Researcher: Which surface of the bacterial ribonuclease VapC does this 70-residue minibinder cover?

The target sequence is: MGRSLILDTNVLIGYERGDLERALFDDDALAIAAVTVAEFRVGIELADSARRSALRSRALAEILTFVQVLDYTEATAVHHATLLAHAISSGRKRSSLDLIIAAHAAQTGRTVVSRDAKARFGDLPGVLAVEVG

The starting binder is: SSEAEREAVRREFDRFLAELEERFRSSGATPRSRDIYERIRENRDLAVENVDVSPYFIGAAGIALRSLRR

Modelled complex:
């Protein structure tokens, strides 16, 4: 039985060869947040040549064919507020983008797949996480 | 990029393609799985010639391959 997963940006790009593919089960249902699409597109906008921009755009188009994009909704905001309040109360600094991804995970029951151990997604209430790499 | 780097990239893609070829033998091909196979082949050539962007395409190919299990 496959898992329902949400991937962050650093899992999609710049990670070590083959690590994502090896971490996935064939039945896994993959999603990314709309904010992750925006983060990927920043890399397209900042590419140092038209050729690199076009290659990155092509890779994003390939990814979007196979993953669900999760929109930020009022329901997402409820989970987001809970997690932000938790981070403030605990005194542990969290990036704004990580908290949005975590809110989607808490809302949908999806497991976060991350390369960044410093994000510590699994420490957040109601958030399941696995790390790759 | 060195010849060793290009060969490593090619080998990774050839592993994806070999897995699809085995699925074709065991379960048959569909229009979707044939399309994915051809796109992985095309992207292999781009990635081998442009090793600095190969992680982008390797990630995409892995996701595409796993989507066929549904």
């Amino acid at each position: 039985m496959g898992r329902s997963l949400i991937l962050d940006t650093n899992v999609l790009i710049g990670y070590e060869r083959g690590d994502l593919e090896r971490a996935l089960f064939d039945d896994d249902a993959l999603a990314i947040a709309a904010v992750t699409v925006a983060e990927f597109r920043v890399g397209i906008e900042l590419a140092d040549s038209a050729r690199r921009s076009a290659l990155r755009s092509r890779a994003l188009a390939e990814i979007l064919t196979f993953v669900q994009v999760l929109d930020y909704t009022e329901a997402t905001a409820v989970h987001h507020a809970t997690l932000l309040a938790h981070a403030i109360s605990s005194g542990r600094k969290r990036s704004s983008l990580d908290l949005i991804i975590a809110a989607h995970a808490a809302q949908t029951g999806r497991t976060v797949v991350s390369r960044d151990a410093k994000a510590r997604f699994g420490d957040l209430p109601g958030v399941l996480a696995v790390e790759v790499g | 990029s060195s010849e060793a780097e290009r060969e490593a990239v090619r080998r990774e893609f050839d592993r994806f393609l070999a897995e699809l070829e085995e699925r074709f033998r065991s379960s048959g091909a569909t229009p979707r799985s044939r399309d994915i196979y051809e796109r992985i082949r095309e992207n292999r050539d781009l990635a081998v010639e442009n090793v600095d962007v190969s992680p982008y395409f390797i990630g995409a190919a892995g996701i595409a391959l796993r989507s066929l299990r549904r």

Modeller: It covers a largely helical face, with hydrophobic residues such as L55 and F66 among charged ones such as R52, R58 and D26. The binder has three helices. All structures and outcomes here are computed predictions, with no binding measurements behind them.

Researcher: Take the starting binder as the current lead. What do F57→W and I58→Y do together?

Modeller: In helix 3, F57 rests on target L55, R58 and A59, while I58 grazes target Y15 and G18. The mutant is predicted to bind worse. It has no reliable placement, so crowding by the larger rings is only a guess, and neither replacement can be singled out.

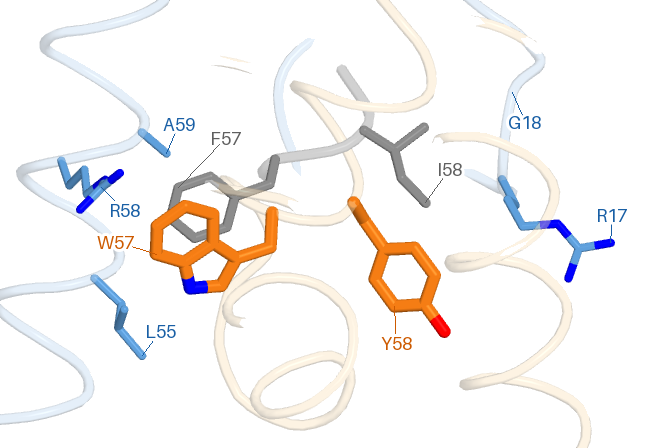
F57→W and I58→Y overlaid on the earlier pose near target R17, G18, L55, R58 and A59, with old side chains gray, new ones orange and target residues blue. Here and below, any dashes link polar atoms that lie close in one sampled model; a bond that most other predictions lack is treated as absent in the text.

Researcher: What about G62→E in the binder's helix 3?

Modeller: The glycine makes no lasting contact with the target. With glutamate, the design is predicted to bind worse than the current lead. Its position on VapC is uncertain, leaving no contacts to explain why.

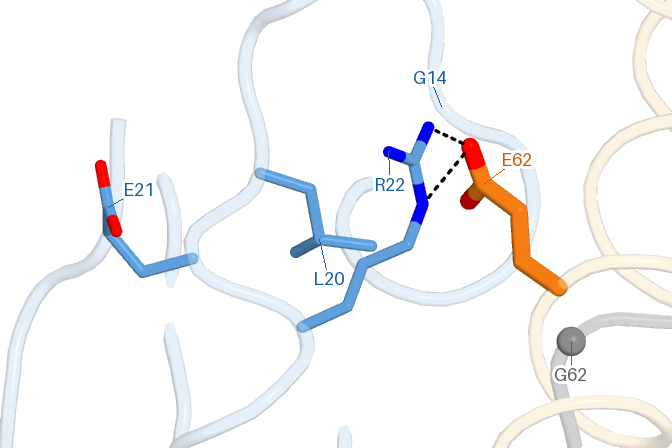
G62→E with target G14, L20, E21 and R22.

Researcher: And V53→E, in the loop before helix 3?

Modeller: V53 lies against target L55. This mutant is predicted to bind better and becomes the current lead. The glutamate keeps the L55 contact and forms salt bridges with target R52 and R56. It probably suits the spot because its carbon stem can cover the leucine while its charged tip reaches the arginines.

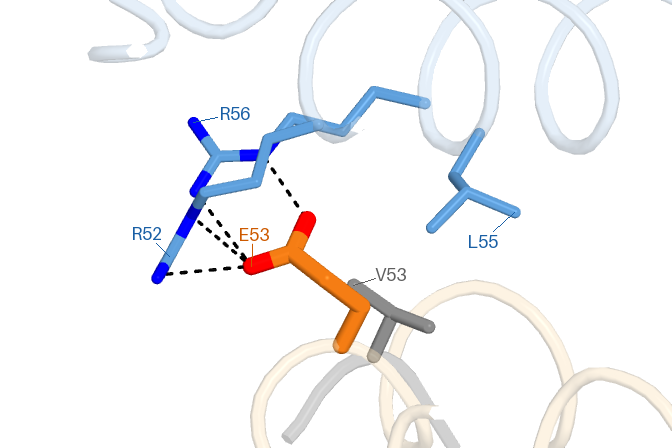
V53→E among target R52, L55 and R56.

Researcher: How does Y56→F fare?

Modeller: Y56, in helix 3, sits against target I13, F40 and R56. Without its hydroxyl, the design is predicted to bind worse. Phenylalanine touches the same residues, although helix 1 loses contacts with target E21 and D26. The hydroxyl may suit this partly polar site, but the local contacts do not show how.

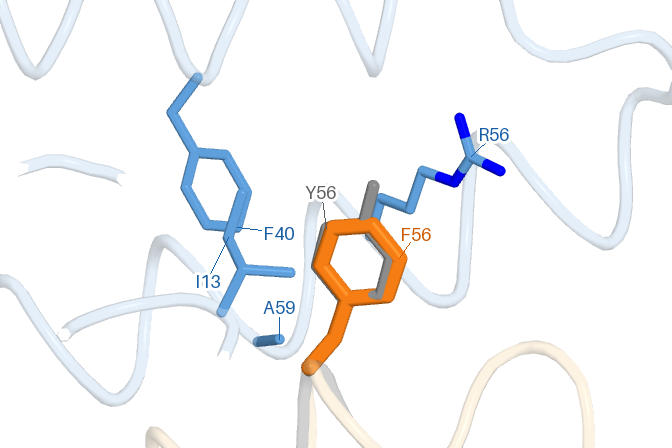
Y56→F beside target I13, F40, R56 and A59.

Researcher: What happens with R66→Y in the same helix?

Modeller: Binder R66 lies along target L24 and F25 and forms a salt bridge with D26. The tyrosine mutant is predicted to bind far worse. No dependable pose emerges, perhaps because a rigid, neutral ring cannot match arginine's flexible reach and charge.

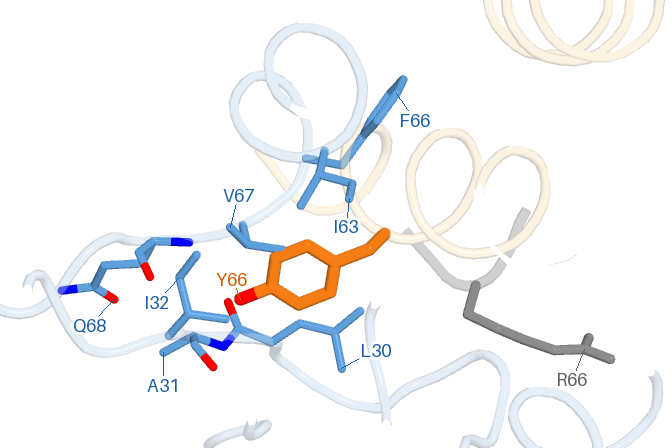
R66→Y overlaid on the earlier pose, near target L30, I32, F66 and V67.

Researcher: Suppose R23→Y and Y56→D come together.

Modeller: R23, in helix 1, pairs with target D26, and Y56 covers target I13, F40 and R56. This combination is predicted to bind much worse, and its placement is unresolved. Putting a charge against isoleucine and phenylalanine is plausibly costly, but that cannot be separated from removing the arginine.

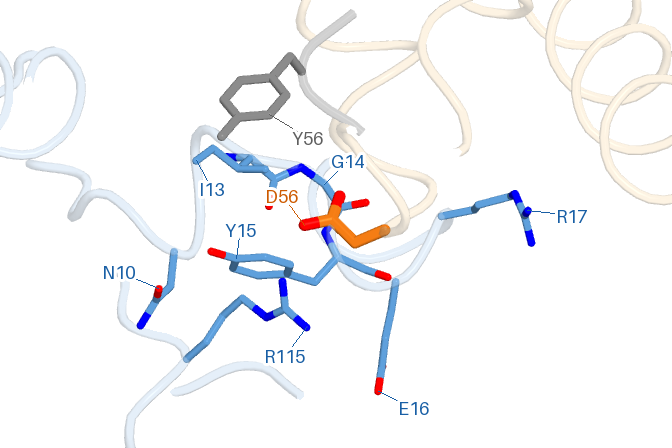
Y56→D overlaid on the earlier pose, near target N10, I13, G14 and R115.

Researcher: What does G62→E do with E53 already in the binder?

Modeller: Here the glycine just brushes target L20. The mutant is predicted to bind far better and takes over as the current lead. Binder E62 rests on L20 and forms a salt bridge with target R115, while binder R66 gains contact with target E21 and helix 1 loses contacts with E21 and D26. Only V53→E distinguishes this from the earlier G62→E mutant, so the anchored loop may hold helix 3 where the glutamate can find partners.

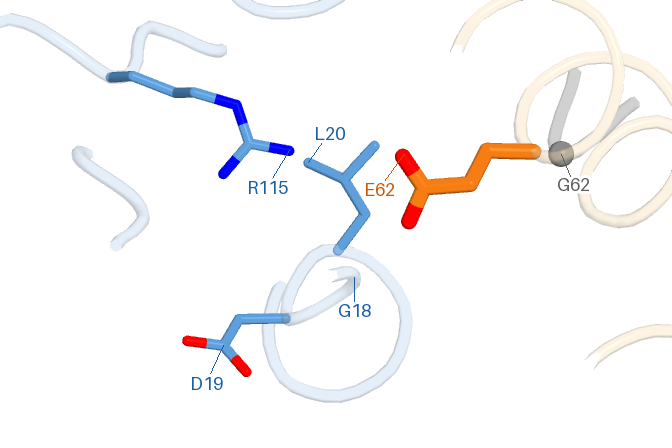
G62→E with target G18, D19, L20 and R115.

Researcher: How about E12→V with N43→L?

Modeller: E12, in helix 1, has no consistent partner, and N43, in helix 2, hardly reaches target E62. The pair is predicted to bind better, so both are carried forward. V12 meets target R17, and L43 lies against target E62. Binder R15 also hydrogen-bonds to the R17 backbone, while binder F16 and I58 reach target G18 and R17 respectively. Nonpolar packing on the stems of charged residues may help, though each replacement's share is unknown.

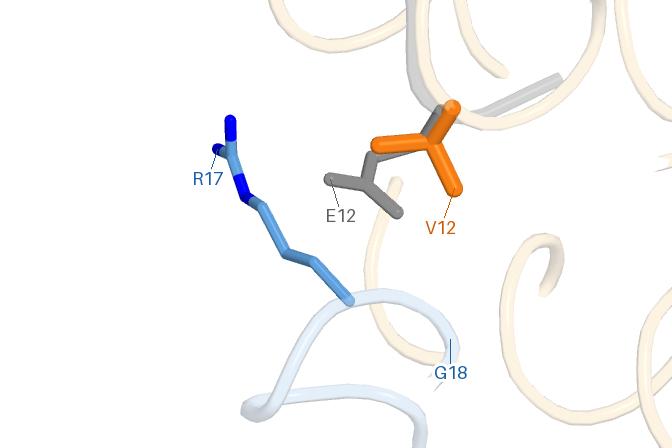
E12→V beside target R17 and G18.

Researcher: What comes of I63→F in the binder?

Modeller: This helix 3 isoleucine touches target L12. With phenylalanine, the design is predicted to bind far worse. The ring reaches target L7, V11, L12, L20, F25 and L30, but binder A60 leaves target I63, binder E62 loses its hydrogen bond to the target D19 backbone, and binder R66 leaves target L20. The extra bulk seems to gain local contacts by unseating the rest of the helix.

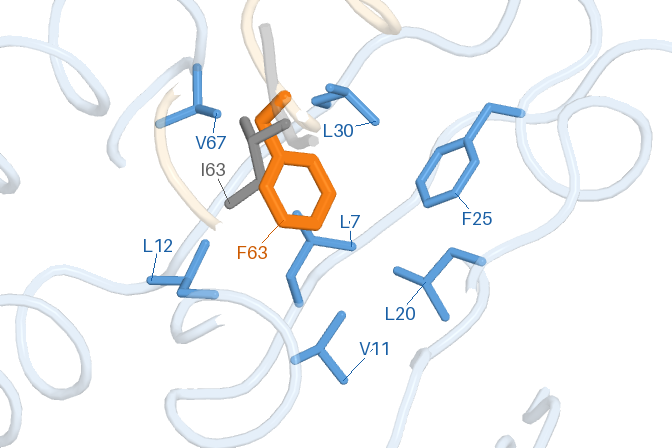
I63→F among target L7, V11, L12, L20, F25 and L30.

Researcher: And R39→M, in helix 2?

Modeller: R39 forms a salt bridge with target E62, hydrogen-bonds to T65 and leans on F66. Predicted binding is much worse. Methionine still touches target E62 and F66 but makes neither polar bond, and binder L43 and F57 lose contact with target E62 and R58 respectively. Arginine's charged head therefore appears to matter.

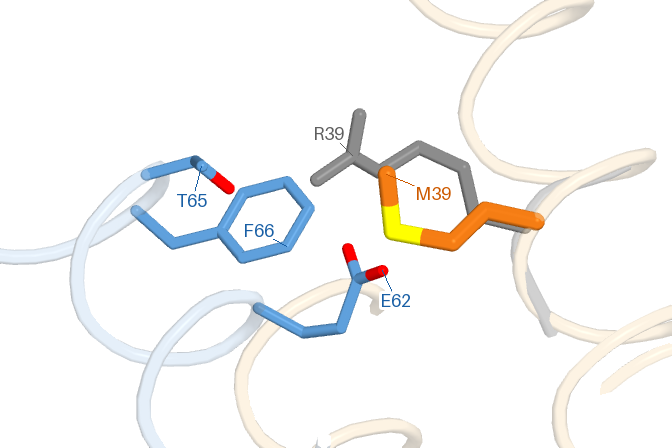
R39→M facing target E62, T65 and F66.

Researcher: What about I36→V plus E42→S, along that helix?

Modeller: I36 contacts target F66, and E42 pairs with target R58. The mutant is predicted to bind about as well as the current lead, which stays. Valine still reaches F66, serine only skims R58, and binder R39 loses its hydrogen bond to target T65. The E42 salt bridge looks dispensable, at least in this combination.

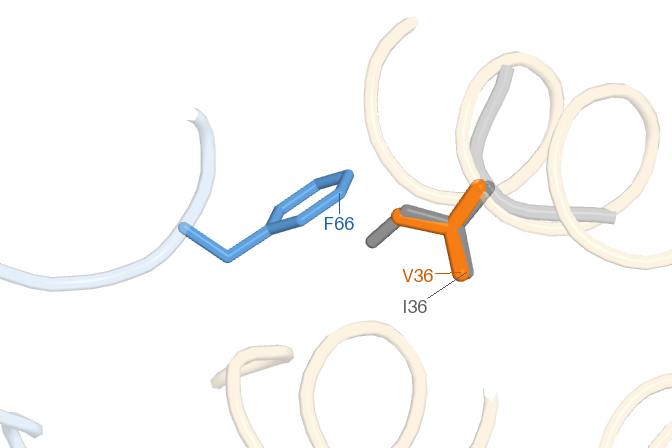
I36→V next to target F66.

Researcher: What does R70→A do at the binder's C-terminus?

Modeller: R70 lies against target D26 in a salt bridge. The alanine version is predicted to bind far worse. It has no stable contact there, and elsewhere binder E42 parts from target R58 and binder R66 from target L20. That suggests a wider shift, of unclear cause.

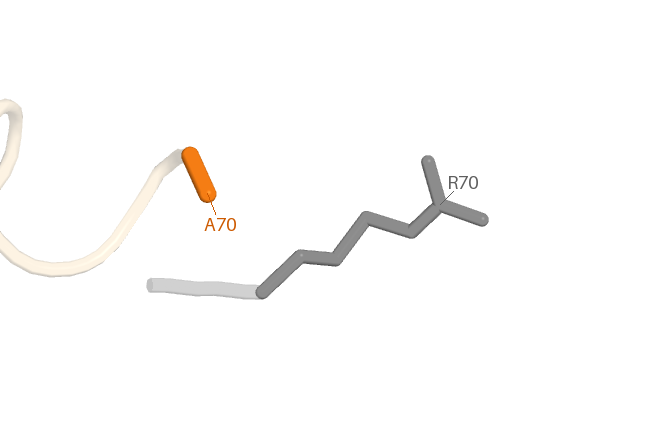
R70→A, with the old binder overlaid on the new pose and no target residue close enough to draw.

Researcher: And P55→S, at the start of helix 3?

Modeller: P55 rests on target Y15, and its backbone hydrogen-bonds to that of target G14. With serine, the design is predicted to bind much worse and has no trustworthy pose. Serine could offer the same backbone bond, so proline's rigidity and nonpolar ring are probably what count.

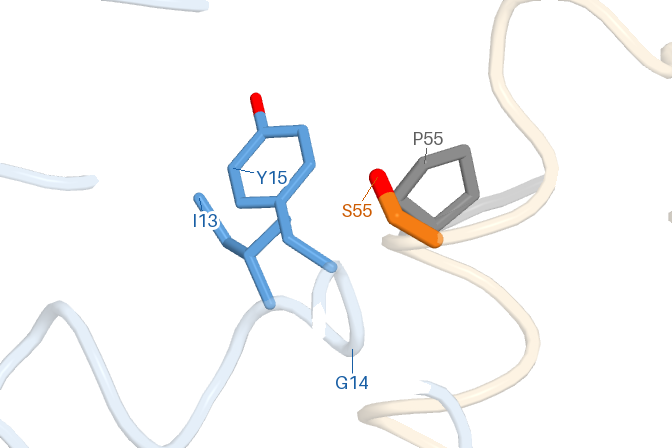
P55→S overlaid on the earlier pose, by target I13, G14 and Y15.

Researcher: What if R70→E reverses the terminal side chain's charge?

Modeller: The arginine pairs with target D26, as before. Predicted binding is essentially unchanged, and the current lead keeps R70. Glutamate only grazes target R22 and D27. Since it also gives up the salt bridge, that loss alone cannot explain the alanine result. A long polar side chain may be enough here.

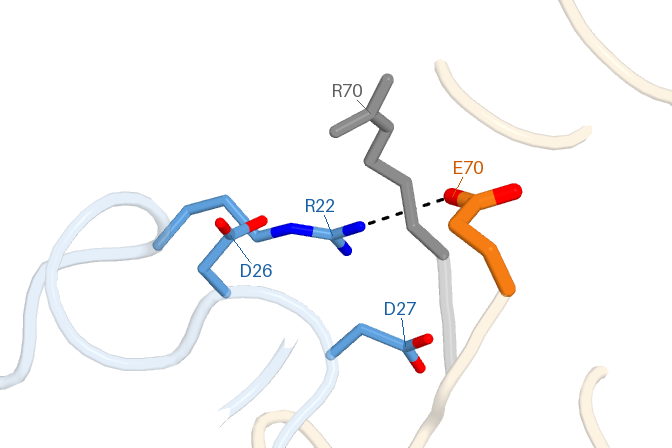
R70→E near target R22, D26 and D27.

Researcher: How do N50→V and F57→W fare together?

Modeller: Loop residue N50 hydrogen-bonds to target R51 and touches L55, while F57 sits on target L55, R58 and A59. This mutant is predicted to bind far worse, with no clear placement. Both mutants containing W57 lose ground, which casts suspicion on the larger ring, but neither isolates it, and valine also lacks asparagine's hydrogen-bonding amide.

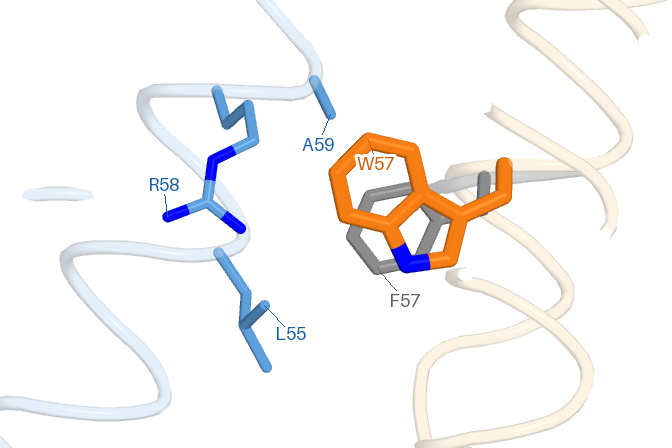
F57→W beside target L55, R58 and A59.

Researcher: What follows from R39→P?

Modeller: R39 engages target E62, T65 and F66 from within helix 2. The proline mutant is predicted to bind far worse, and its pose is uncertain. Like methionine, proline lacks the charged head, and it probably distorts the helix as well.

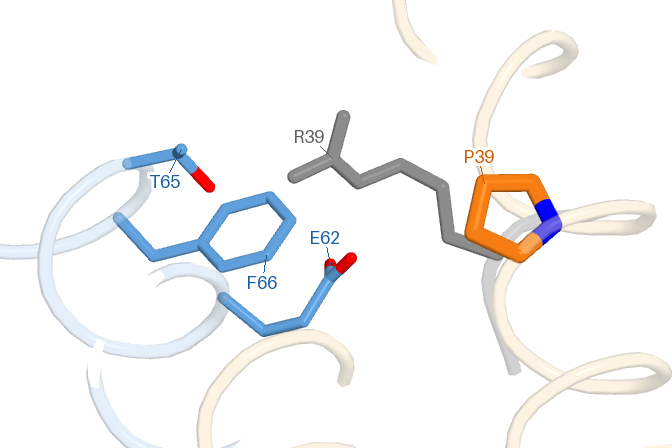
R39→P overlaid on the earlier pose, facing target E62, T65 and F66.

Researcher: And D52→E in the binder's loop?

Modeller: D52 makes salt bridges with target R51 and R52. The design is predicted to bind about the same, so the replacement is not kept. Glutamate scarcely reaches R52, and binder F57 loses contact with target R58. Those particular bridges seem inessential, although a negative charge nearby may still help.

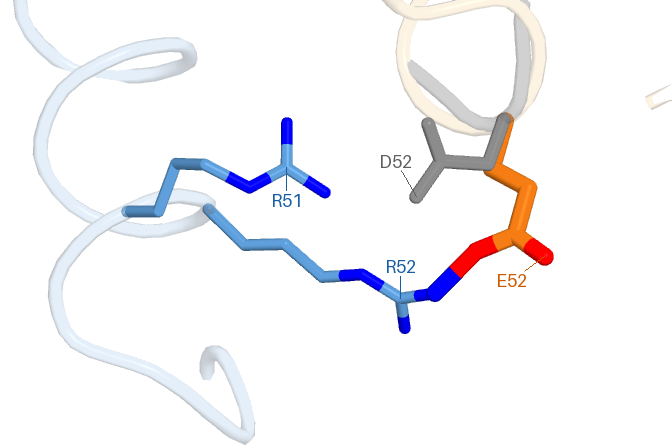
D52→E near target R51 and R52.

Researcher: What about S67→I, late in helix 3?

Modeller: S67 sits against target F66. Isoleucine makes predicted binding much worse. It still touches F66, and contacts appear between helix 1 and target E21 and between binder E62 and the target G18 backbone. However, binder I63 loses target L12, and binder R66 loses target L20. The bulkier, branched side chain may tilt the helix off those leucines.

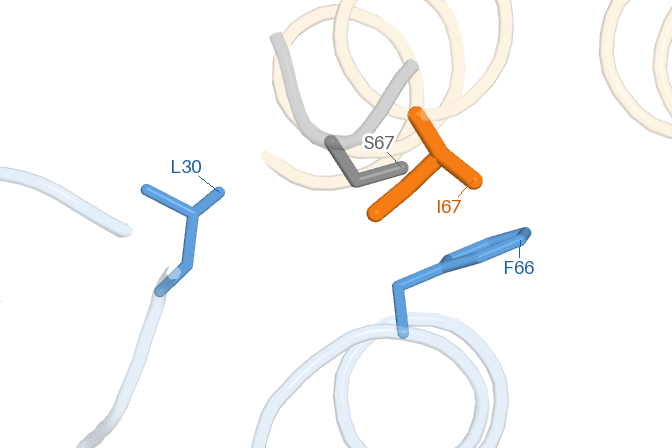
S67→I with target L30 and F66.

Researcher: What does A8→E do in helix 1?

Modeller: A8 makes only glancing contact with target R17. The mutant is predicted to bind about equally well and is not adopted. Glutamate likewise just brushes R17, and binder R66 loses contact with target L20. No salt bridge forms, which may be why the added charge brings little.

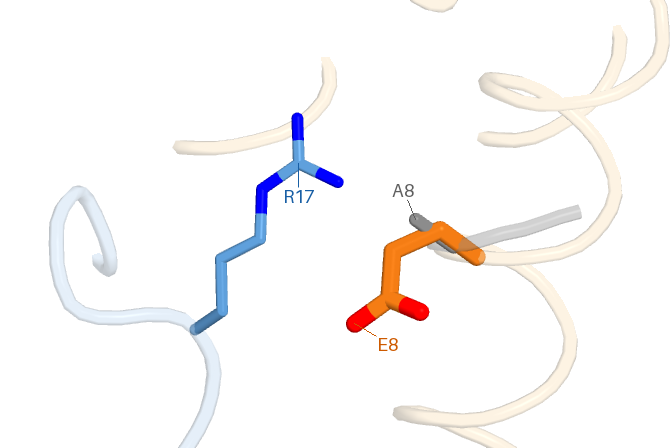
A8→E near target R17.

Researcher: Which design comes out best overall?

Modeller: The one carrying E12→V, N43→L, V53→E and G62→E. It is predicted to bind far better than the starting binder, with a confidently modelled interface.

Its sequence is: SSEAEREAVRRVFDRFLAELEERFRSSGATPRSRDIYERIRELRDLAVENVDESPYFIGAAEIALRSLRR

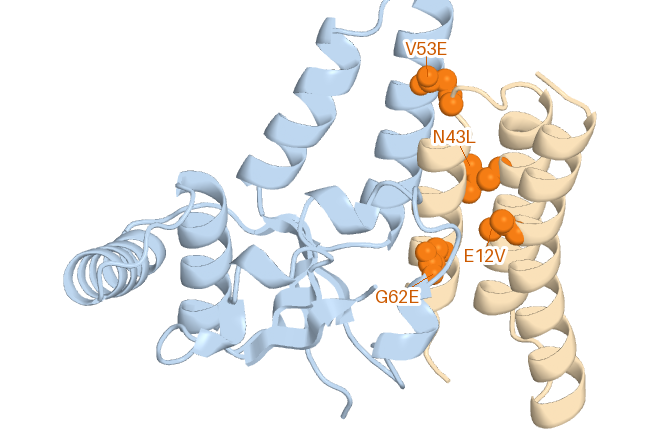
The whole final complex, with the target pale blue, the binder pale orange and the side chains from E12→V, N43→L, V53→E and G62→E as orange spheres.

Researcher: So what does this target want from a binder?

Modeller: The predictions favor a closely fitted helix 3 supported by well-placed charges. Binder position 53 suits a glutamate that reaches target R52 and R56. With that present, they favor glutamate at binder position 62 too. In the final design it lies on target G18 and L20 and hydrogen-bonds to the D19 and L20 backbone, without the earlier R115 bridge.

Along helix 3, they favor proline at 55, tyrosine at 56 and arginine at 66, with phenylalanine at 57 probably worth keeping. In helix 2, they favor arginine at 39, facing target E62 and T65. Nonpolar V12 and L43 help as a pair. Binder positions 8, 52 and 70 tolerate glutamate, and 36 and 42 accept valine and serine together.

The predictions argue against alanine at binder position 70, and against extra bulk at 63 and 67, where isoleucine and serine appear to let the rest of helix 3 stay seated on the target.